# Substitutions in a minibinder against a Chloropicon histidine kinase

The starting design was a 78-residue helical minibinder docked against a signal transduction histidine kinase from Chloropicon, possibly a single domain of that protein.

Target sequence: MDDEEFVKQLLEEFDKEFWEAMEKIRVGLKTGELEETKIAAHSIKGSAAVFGATDLSEAAKVLEHALKNGETECQDDLTKMADKIESCFKSVDRESLASVMM

Starting binder sequence: QEISFFDDDDDEIFRKMARKKLRVLKRYASKGDSAEAIKAAIDILSYLEDYADPKTLQEILKSSDNVDSLIENLEKLV

The predicted pose of the binder on its target:
């Protein structure tokens, strides 16, 4: 096992966990399960920060804070926050993430 | 009173959870279950992010080249 394979394994698992959390966010916003949505946003915030994906972590923090503060009256705003999280993830340069970990 | 990355009385609760997560990681590593060990590694690192200096966690990752060396580095922290 070398350093590059370890980093690859971590990034692959991050990918899987991101999409699992993203689905929980999308479903929770649709069903009104806001506690589960908040937990999923917190999970993305934490893992993105560990990998140095700062824009993604901040996007997740915005949604988490809105849910913590009860700022949940505008469904369109919450959906835009979720869209921003996904957009930030798709924009992540994996080479940049790997360089933080190496 | 000793100051670490955890505060006083809340420190014991957070240390207990961090140690629990580290035991899970150790268990999967000892079984050779690398997929579950990687999952457990992300779990404990994400947990510590709220409490540890971000530079410390990034340096732990940079100095770890496999699950076993990550465990060794995390044991020094928790």
């Amino acid at each position: 096992m070398d350093d590059e394979e370890f980093v690859k394994q971590l990034l692959e698992e991050f990918d899987k966990e991101f999409w699992e959390a993203m689905e929980k966010i999308r479903v929770g916003l649709k069903t009104g399960e806001l506690e589960e949505t908040k937990i999923a946003a917190h999970s993305i915030k934490g893992s993105a920060a560990v990998f140095g994906a700062t824009d993604l972590s901040e996007a997740a923090k915005v949604l988490e804070h809105a849910l913590k503060n009860g700022e949940t009256e505008c469904q369109d705003d919450l959906t835009k926050m979720a869209d921003k999280i996904e957009s930030c993830f798709k924009s992540v340069d994996r080479e940049s993430l790997a360089s933080v970990m190496m | 009173q000793e100051i670490s990355f955890f505060d006083d009385d809340d420190d014991e609760i957070f240390r207990k959870m961090a140690r629990k997560k580290l035991r899970v990681l150790k268990r999967y590593a000892s079984k050779g279950d690398s997929a579950e060990a990687i999952k457990a590694a992300i779990d404990i690192l994400s947990y510590l992010e709220d409490y540890a200096d971000p530079k410390t966690l990034q340096e732990i990752l940079k100095s770890s080249d496999n699950v076993d060396s990550l465990i060794e580095n995390l044991e020094k922290l928790v």

All structures and effects described here came from computation, and none was measured experimentally.

The binder's second helix supplied most of the contacts. I38 lay against target F6, Q9, L10 and E13, K39 against target E13, and I42 against target L10, E13 and F51. Further along, L45, S46 and E49 covered the target stretch from G46 to V50, and the loop residue D50 bonded to target H42 and K45. From the third helix, L61 and K62 reached the target's C-terminus, while D65 in the next loop touched target D3 and L70 in the fourth helix touched target F6.

Each variant was made from, and compared with, the baseline, meaning the best design up to that point. Substitutions always refer to the binder.

## D65K

D65K was predicted to be neutral. Both aspartate and lysine rested against target D3. Reversing the charge beside an acidic residue might have been expected to help, but no salt bridge formed, perhaps because this loop could leave either charge in solvent. The baseline kept D65.

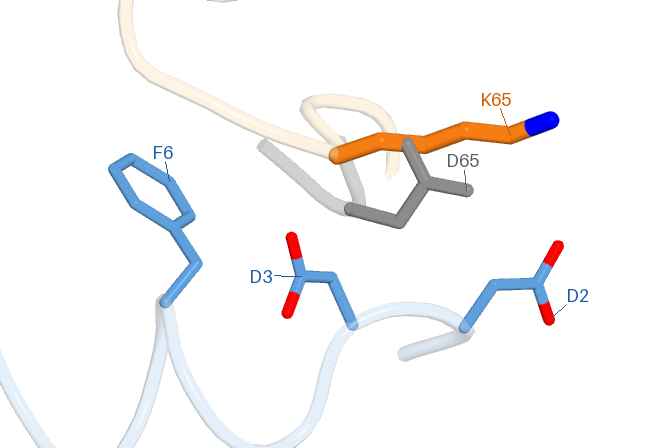
D65K beside target D2, D3 and F6, with the old side chain in gray, the new one in orange and target residues in blue. These views use one predicted model apiece and draw its polar contacts as dashes; the description keeps to bonds found in a majority of the models.

## S46H

S46H was predicted to weaken binding. The serine had sat against target G46 and hydrogen-bonded to the backbone of target S47, whereas the histidine variant could not be placed reliably. Glycine lets a partner helix approach closely, which probably left too little room for an imidazole ring.

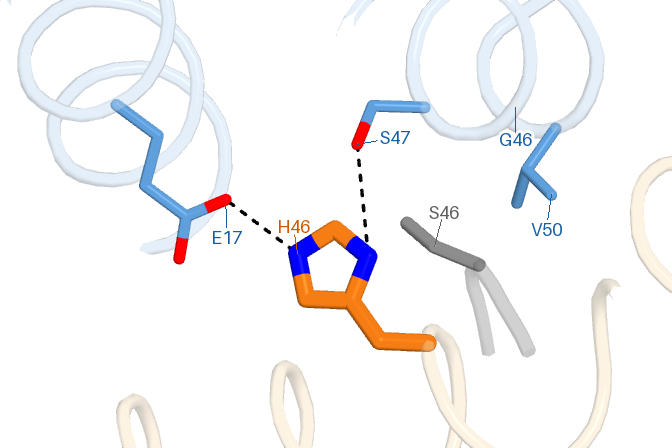
S46H with target E17, G46, S47 and V50.

## D50Q and Q58Y

The variant carrying D50Q and Q58Y was inferior by the score. D50 had formed a hydrogen bond with target H42 and a salt bridge with target K45, while Q58, in the third helix, only grazed target A49, V50 and V100. The new complex was too uncertain to interpret. Loss of the charge pair, the added aromatic bulk, or both could have been responsible.

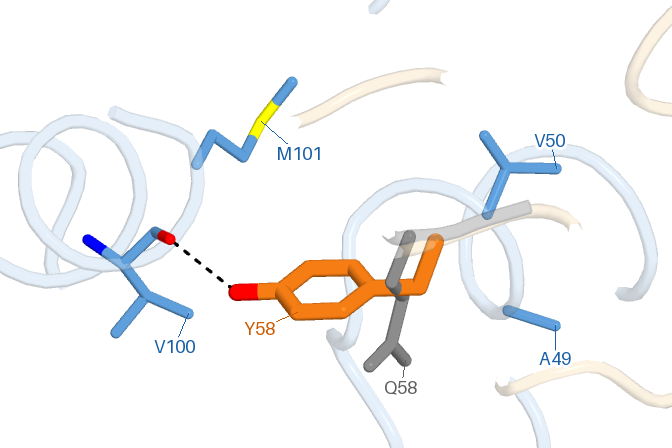
Q58Y near target A49, V50, V100 and M101.

## D7P, A40I and S46A

Together, D7P, A40I and S46A were predicted to improve binding, and all three entered the baseline. Position 7 in the first helix and position 40 in the second made no consistent target contact before or after. A46 gave up the serine's hydrogen bond and sat against target G46 and S47, suggesting that a small nonpolar group suited this close approach, although its effect was not isolated.

Nearby contacts also rearranged. Binder S34 gained a hydrogen bond to target Q9, L57 reached target V50, and K39 moved from target E13 to E17. Binder I42 lost contact with target L10, as did E49 with target V50.

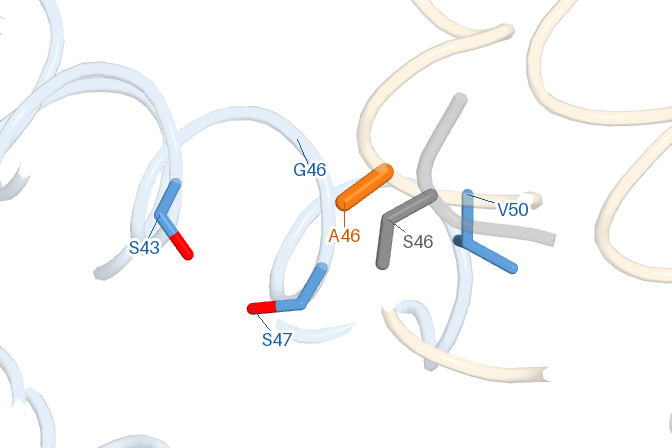
S46A with target S43, G46, S47 and V50.

## V78I

V78I was superior by the score and was carried forward. Neither valine nor isoleucine at the binder's C-terminus made lasting contact with the target, so the interface offered no explanation. An effect on the binder's own packing was possible.

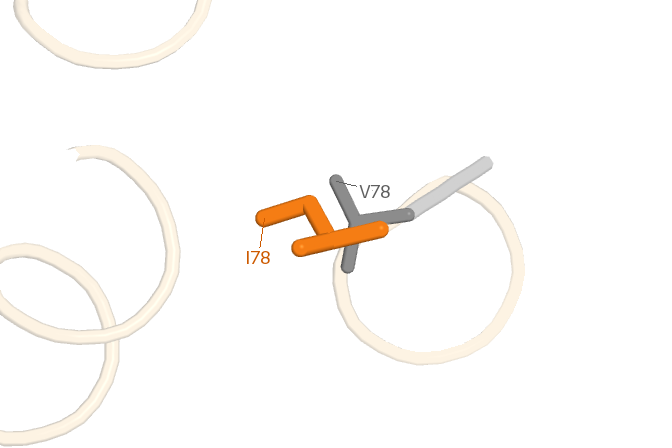
V78I, with no target residue close enough to be drawn.

## A35S and A46S

Combining A35S with A46S was predicted to impair binding. A35, in the second helix, had only brushed target Q9 and E13, and its replacement hydrogen-bonded to that glutamate. S46 kept the alanine's contacts and added hydrogen bonds to the backbone of target S43 and S47. The extra bonds may not have repaid the cost of stripping water from two hydroxyl groups, and both alanines were retained.

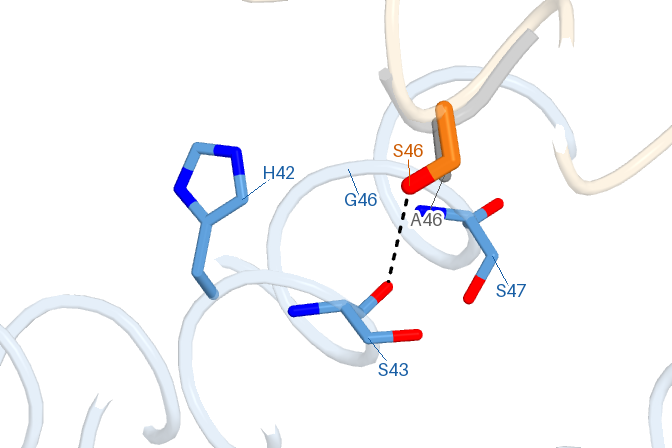
A46S with target H42, S43, G46 and S47.

## E49M, L61F and D65S

E49M, L61F and D65S were jointly predicted to be strongly deleterious. E49 had lain on target G46 and A49, L61 had nestled among target L10, V50, F51 and M101, and D65 had skimmed the target's N-terminus. No dependable binding mode emerged. Crowding of the leucine's hydrophobic site by phenylalanine was a plausible cause, but could not be separated from the other two changes.

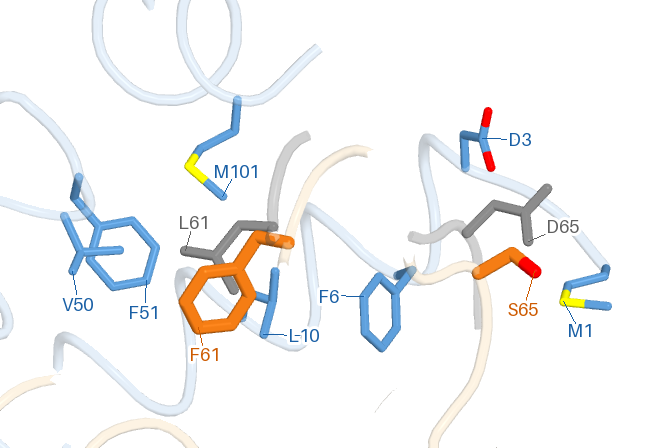
L61F and D65S with target M1, D3, F6, L10, V50, F51 and M101.

## A35S and L70R

Pairing A35S with L70R was predicted to weaken binding considerably. S35 only grazed target Q9, and R70 lost the leucine's contact with target F6. The binder shifted, so that S34 no longer bonded to target Q9 and I38 left target Q9 and L10. Its first helix engaged instead, with binder D10 pairing with target K38 and binder F14 meeting target I39 and H42. Replacing nonpolar cover on target F6 with a charge may have loosened that end of the interface.

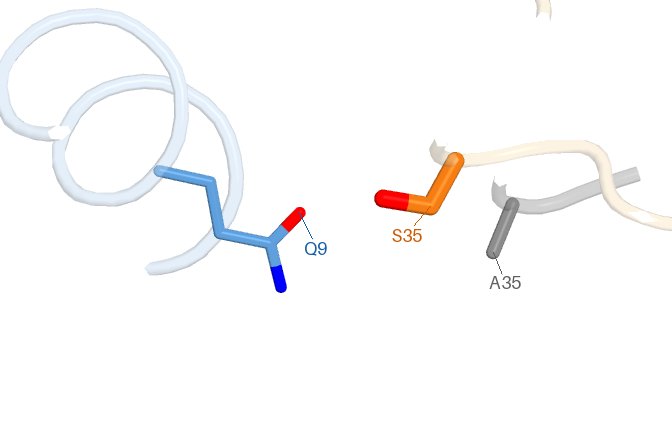
A35S near target Q9, with the old binder superposed on the new pose.

## A46Y and E49Y

The A46Y and E49Y variant was far inferior by the score. Both original residues had contacted target G46, with A46 also touching target S47 and E49 touching target A49. With two tyrosines, the binder's placement became uncertain. As with histidine at position 46, large rings probably could not fit where the helices approached so closely.

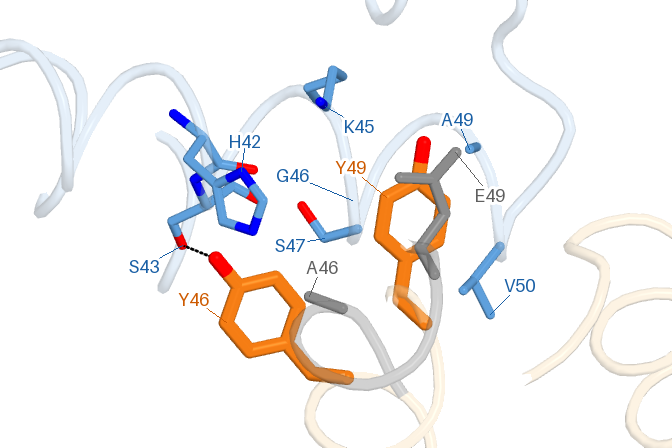
A46Y and E49Y with target H42, S43, K45, G46, S47, A49 and V50.

## S34R, L61Y and L70V

S34R, L61Y and L70V together were predicted to impair binding severely. The binder adopted a different pose, in which R34 had lost the serine's hydrogen bond to target Q9 and only brushed target M1. Y61 left the leucine's hydrophobic site to lie against target D3 and F6, hydrogen-bonding to the former, and the shorter V70 no longer held target F6. The new polar bonds apparently could not replace the lost packing.

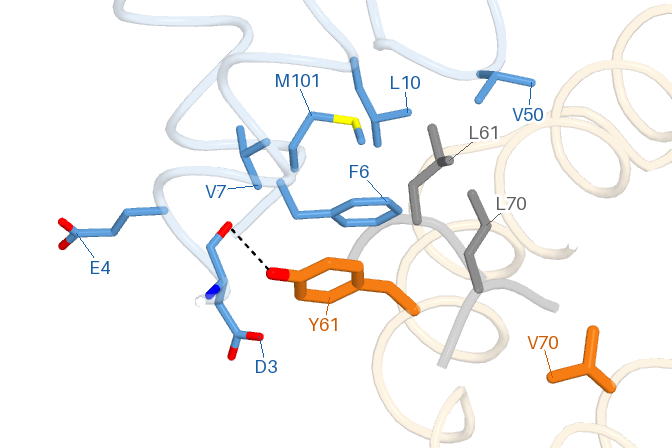
L61Y and L70V with target D3, E4, F6, V7, L10, V50 and M101.

## Q58E

A large weakening of binding was predicted for Q58E. In this baseline, Q58 rested on target V50 and hydrogen-bonded to its backbone, whereas E58 made only marginal contact with target V50 and V100. A glutamine amide can donate a hydrogen bond to a backbone carbonyl, but the similarly sized carboxylate cannot. The site therefore appeared to disfavor negative charge and to call for a donor.

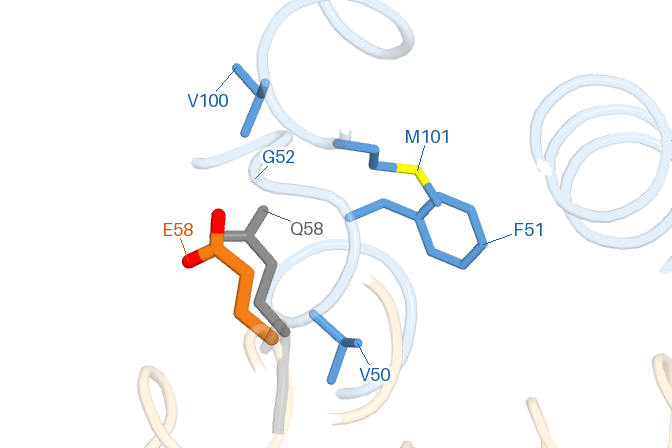
Q58E with target V50, F51, G52, V100 and M101.

## Q58R and K62R

Q58R and K62R together were predicted to strengthen binding and became part of the baseline. R58 hydrogen-bonded to the backbone of target A49 as well as V50, and extended its packing to target V100 and M101. R62 kept the lysine's contacts with target V100 and M101 and added hydrogen bonds to the backbone of target V100 and M102.

Arginine combines a long aliphatic stem with several donor groups, which plausibly suited nonpolar side chains bordered by exposed carbonyls. Neither substitution was tested alone.

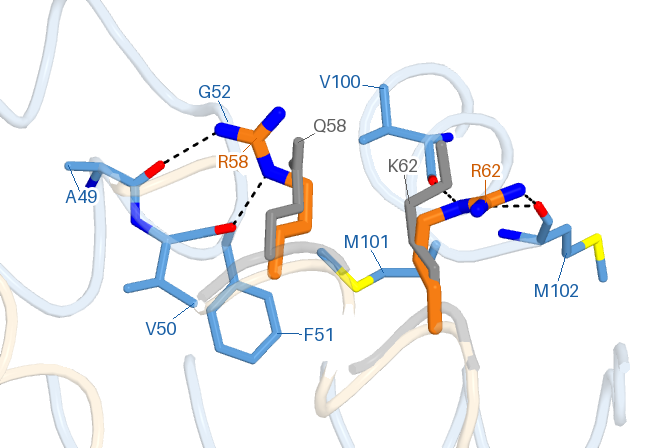
Q58R and K62R with target A49, V50, F51, G52, V100, M101 and M102.

## A35Q, D43R and V67I

The combination of A35Q, D43R and V67I was predicted to be deleterious. D43, in the second helix, had sat near the like-charged target E17, and R43 replaced that repulsion with salt bridges to target E17 and E20. Q35 only skimmed target E13 and K16, while position 67 in the fourth helix still just grazed target F6. Binder R58 lost its contact with target M101, but otherwise the contacts did little to explain the decline.

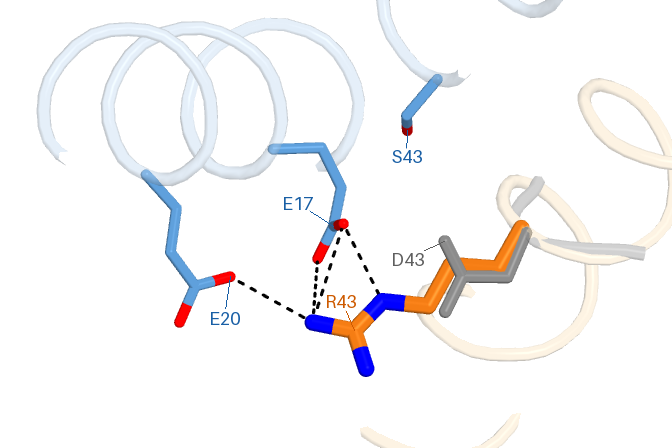
D43R with target E17, E20 and S43.

## I42V

I42V was predicted to weaken binding substantially. The isoleucine had contacted target E13, F14 and F51. Valine, one carbon smaller, lost target F14 and touched target E17 instead, while binder K39 gained contact with target E13. Further away, R58 lost its bond to target V50 and its contact with target M101, and R62 lost its bond to target M102. Underfilling this aromatic site may have altered how the whole binder sat.

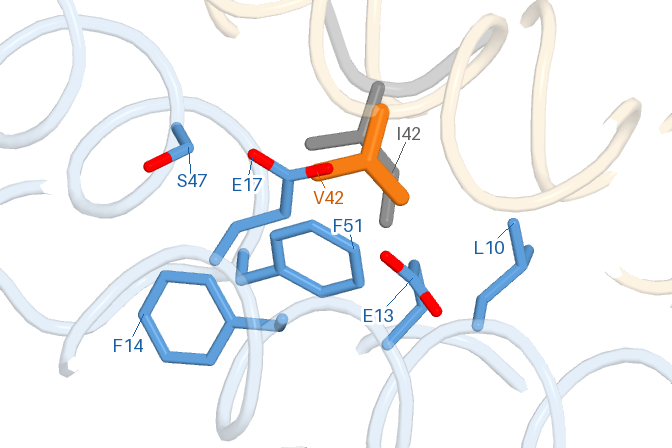
I42V with target L10, E13, F14, E17, S47 and F51.

## L45Y

By the score, L45Y was much inferior to the baseline. The leucine had packed against target V50, and the tyrosine variant gave no trustworthy complex. A longer, rigid side chain with a polar tip was probably difficult to accommodate against this valine.

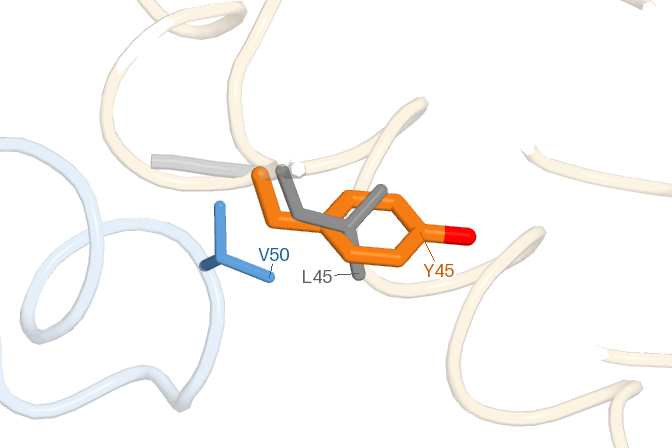
L45Y beside target V50.

## I42L and D50N

I42L with D50N was predicted to impair binding markedly. L42 contacted the same target residues as the isoleucine, namely E13, F14 and F51. N50 stayed with target K45, but a neutral hydrogen bond replaced the salt bridge. The lost charge may have mattered, as D50Q had also hinted, though leucine's different branching could equally have worsened the fit.

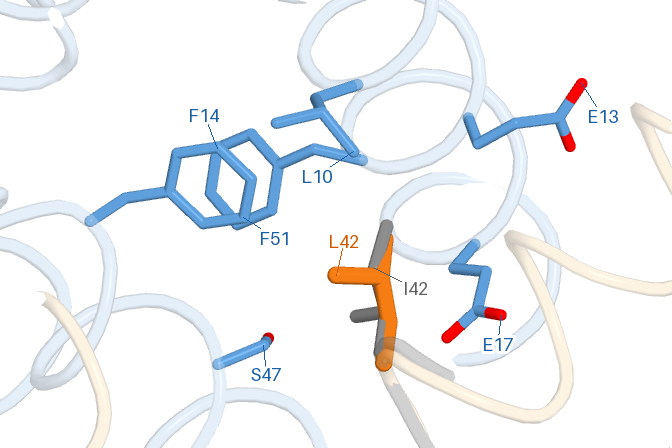
I42L with target L10, E13, F14, E17, S47 and F51.

## L45M

L45M was predicted to be strongly deleterious. Methionine still touched target V50, but binder P54 lost target A49, R58 lost target M101, and R62 lost its hydrogen bond to target M102. Taken with L45Y, this suggested that leucine's compact, branched shape helped seat the neighboring third helix, and that hydrophobicity alone was insufficient.

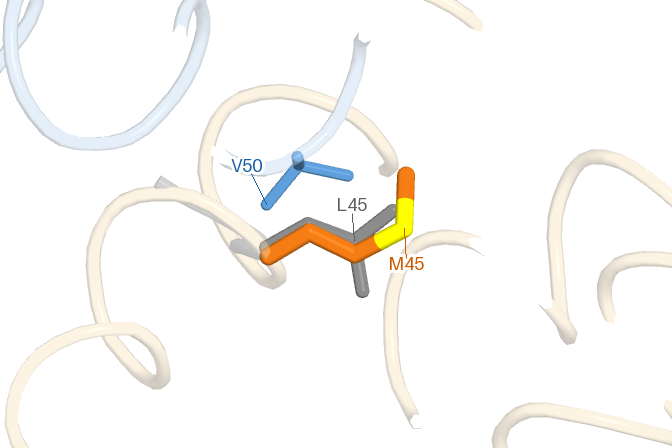
L45M beside target V50.

## I38R

For I38R, binding was predicted to weaken sharply. Isoleucine had spanned target F6, Q9, L10 and E13, whereas arginine kept only target F6 and formed no salt bridge with the glutamate. Binder K39 lost its salt bridge to target E20, I42 lost target F14, and L45 lost target V50. As in the variant containing L70R, binder D10 and F14 engaged target K38, I39 and H42. A charge on this partly hydrophobic patch probably displaced the second helix.

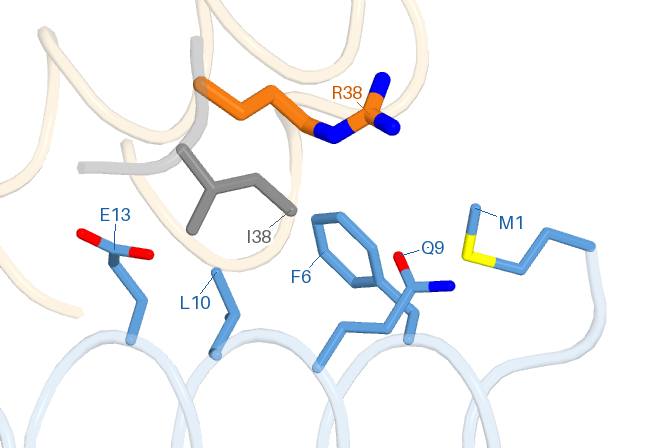
I38R with target M1, F6, Q9, L10 and E13.

## D10I, L45M and L61I

The variant with D10I, L45M and L61I was far inferior by the score. Position 10, in the first helix, made no regular target contact with either residue, and M45 again touched target V50. I61 retained target M101 but lost target L10 and F51, perhaps because isoleucine branches closer to the backbone. Binder P54 also lost target A49, and R58 lost its bond to target V50 and its contact with target V100. Since L45M alone had been strongly deleterious in the predictions, the effects of the other two substitutions remained unclear.

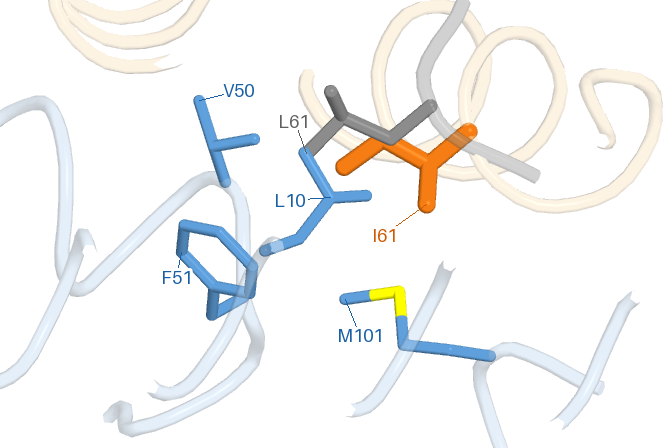
L61I with target L10, V50, F51 and M101.

## Final design

The best design carried D7P, A40I, S46A, Q58R, K62R and V78I. It was far superior to the starting design by the score, and its interface was modelled with confidence.

Final binder sequence: QEISFFPDDDDEIFRKMARKKLRVLKRYASKGDSAEAIKIAIDILAYLEDYADPKTLREILRSSDNVDSLIENLEKLI

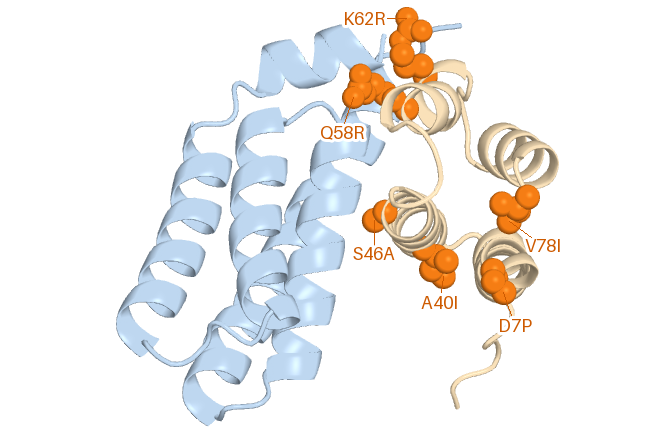
The final complex, with the target in pale blue, the binder in pale orange and side chains that differ from the start as orange spheres.

## What the predictions favored

The predictions favored closely fitted aliphatic side chains on the target's hydrophobic surface. Binder I38 covered target F6 and L10, I42 met target F14 and F51, and L45 met target V50. Single substitutions at each of these positions were predicted to be very costly. Evidence from combined substitutions also supported leucine at binder position 61, against target L10, F51 and M101, and at position 70, against target F6. Opposite target G46 and S47, position 46 appeared to need a small residue, preferably alanine.

Around this core, the preferred design had long hydrogen-bond donors, R58 and R62, reaching the backbone of target A49, V50, V100 and M102. Binder E49 and D50 paired with target K45, and binder K39 with target E20, although these salt bridges were not tested individually.

The predictions argued against rings at binder positions 45 and 46, and probably 61, against charge on the patch around target F6, and against a carboxylate at position 58. Even conservative exchanges at positions 42 and 45 were poorly tolerated, and added hydrogen bonds or salt bridges did not by themselves ensure stronger predicted binding.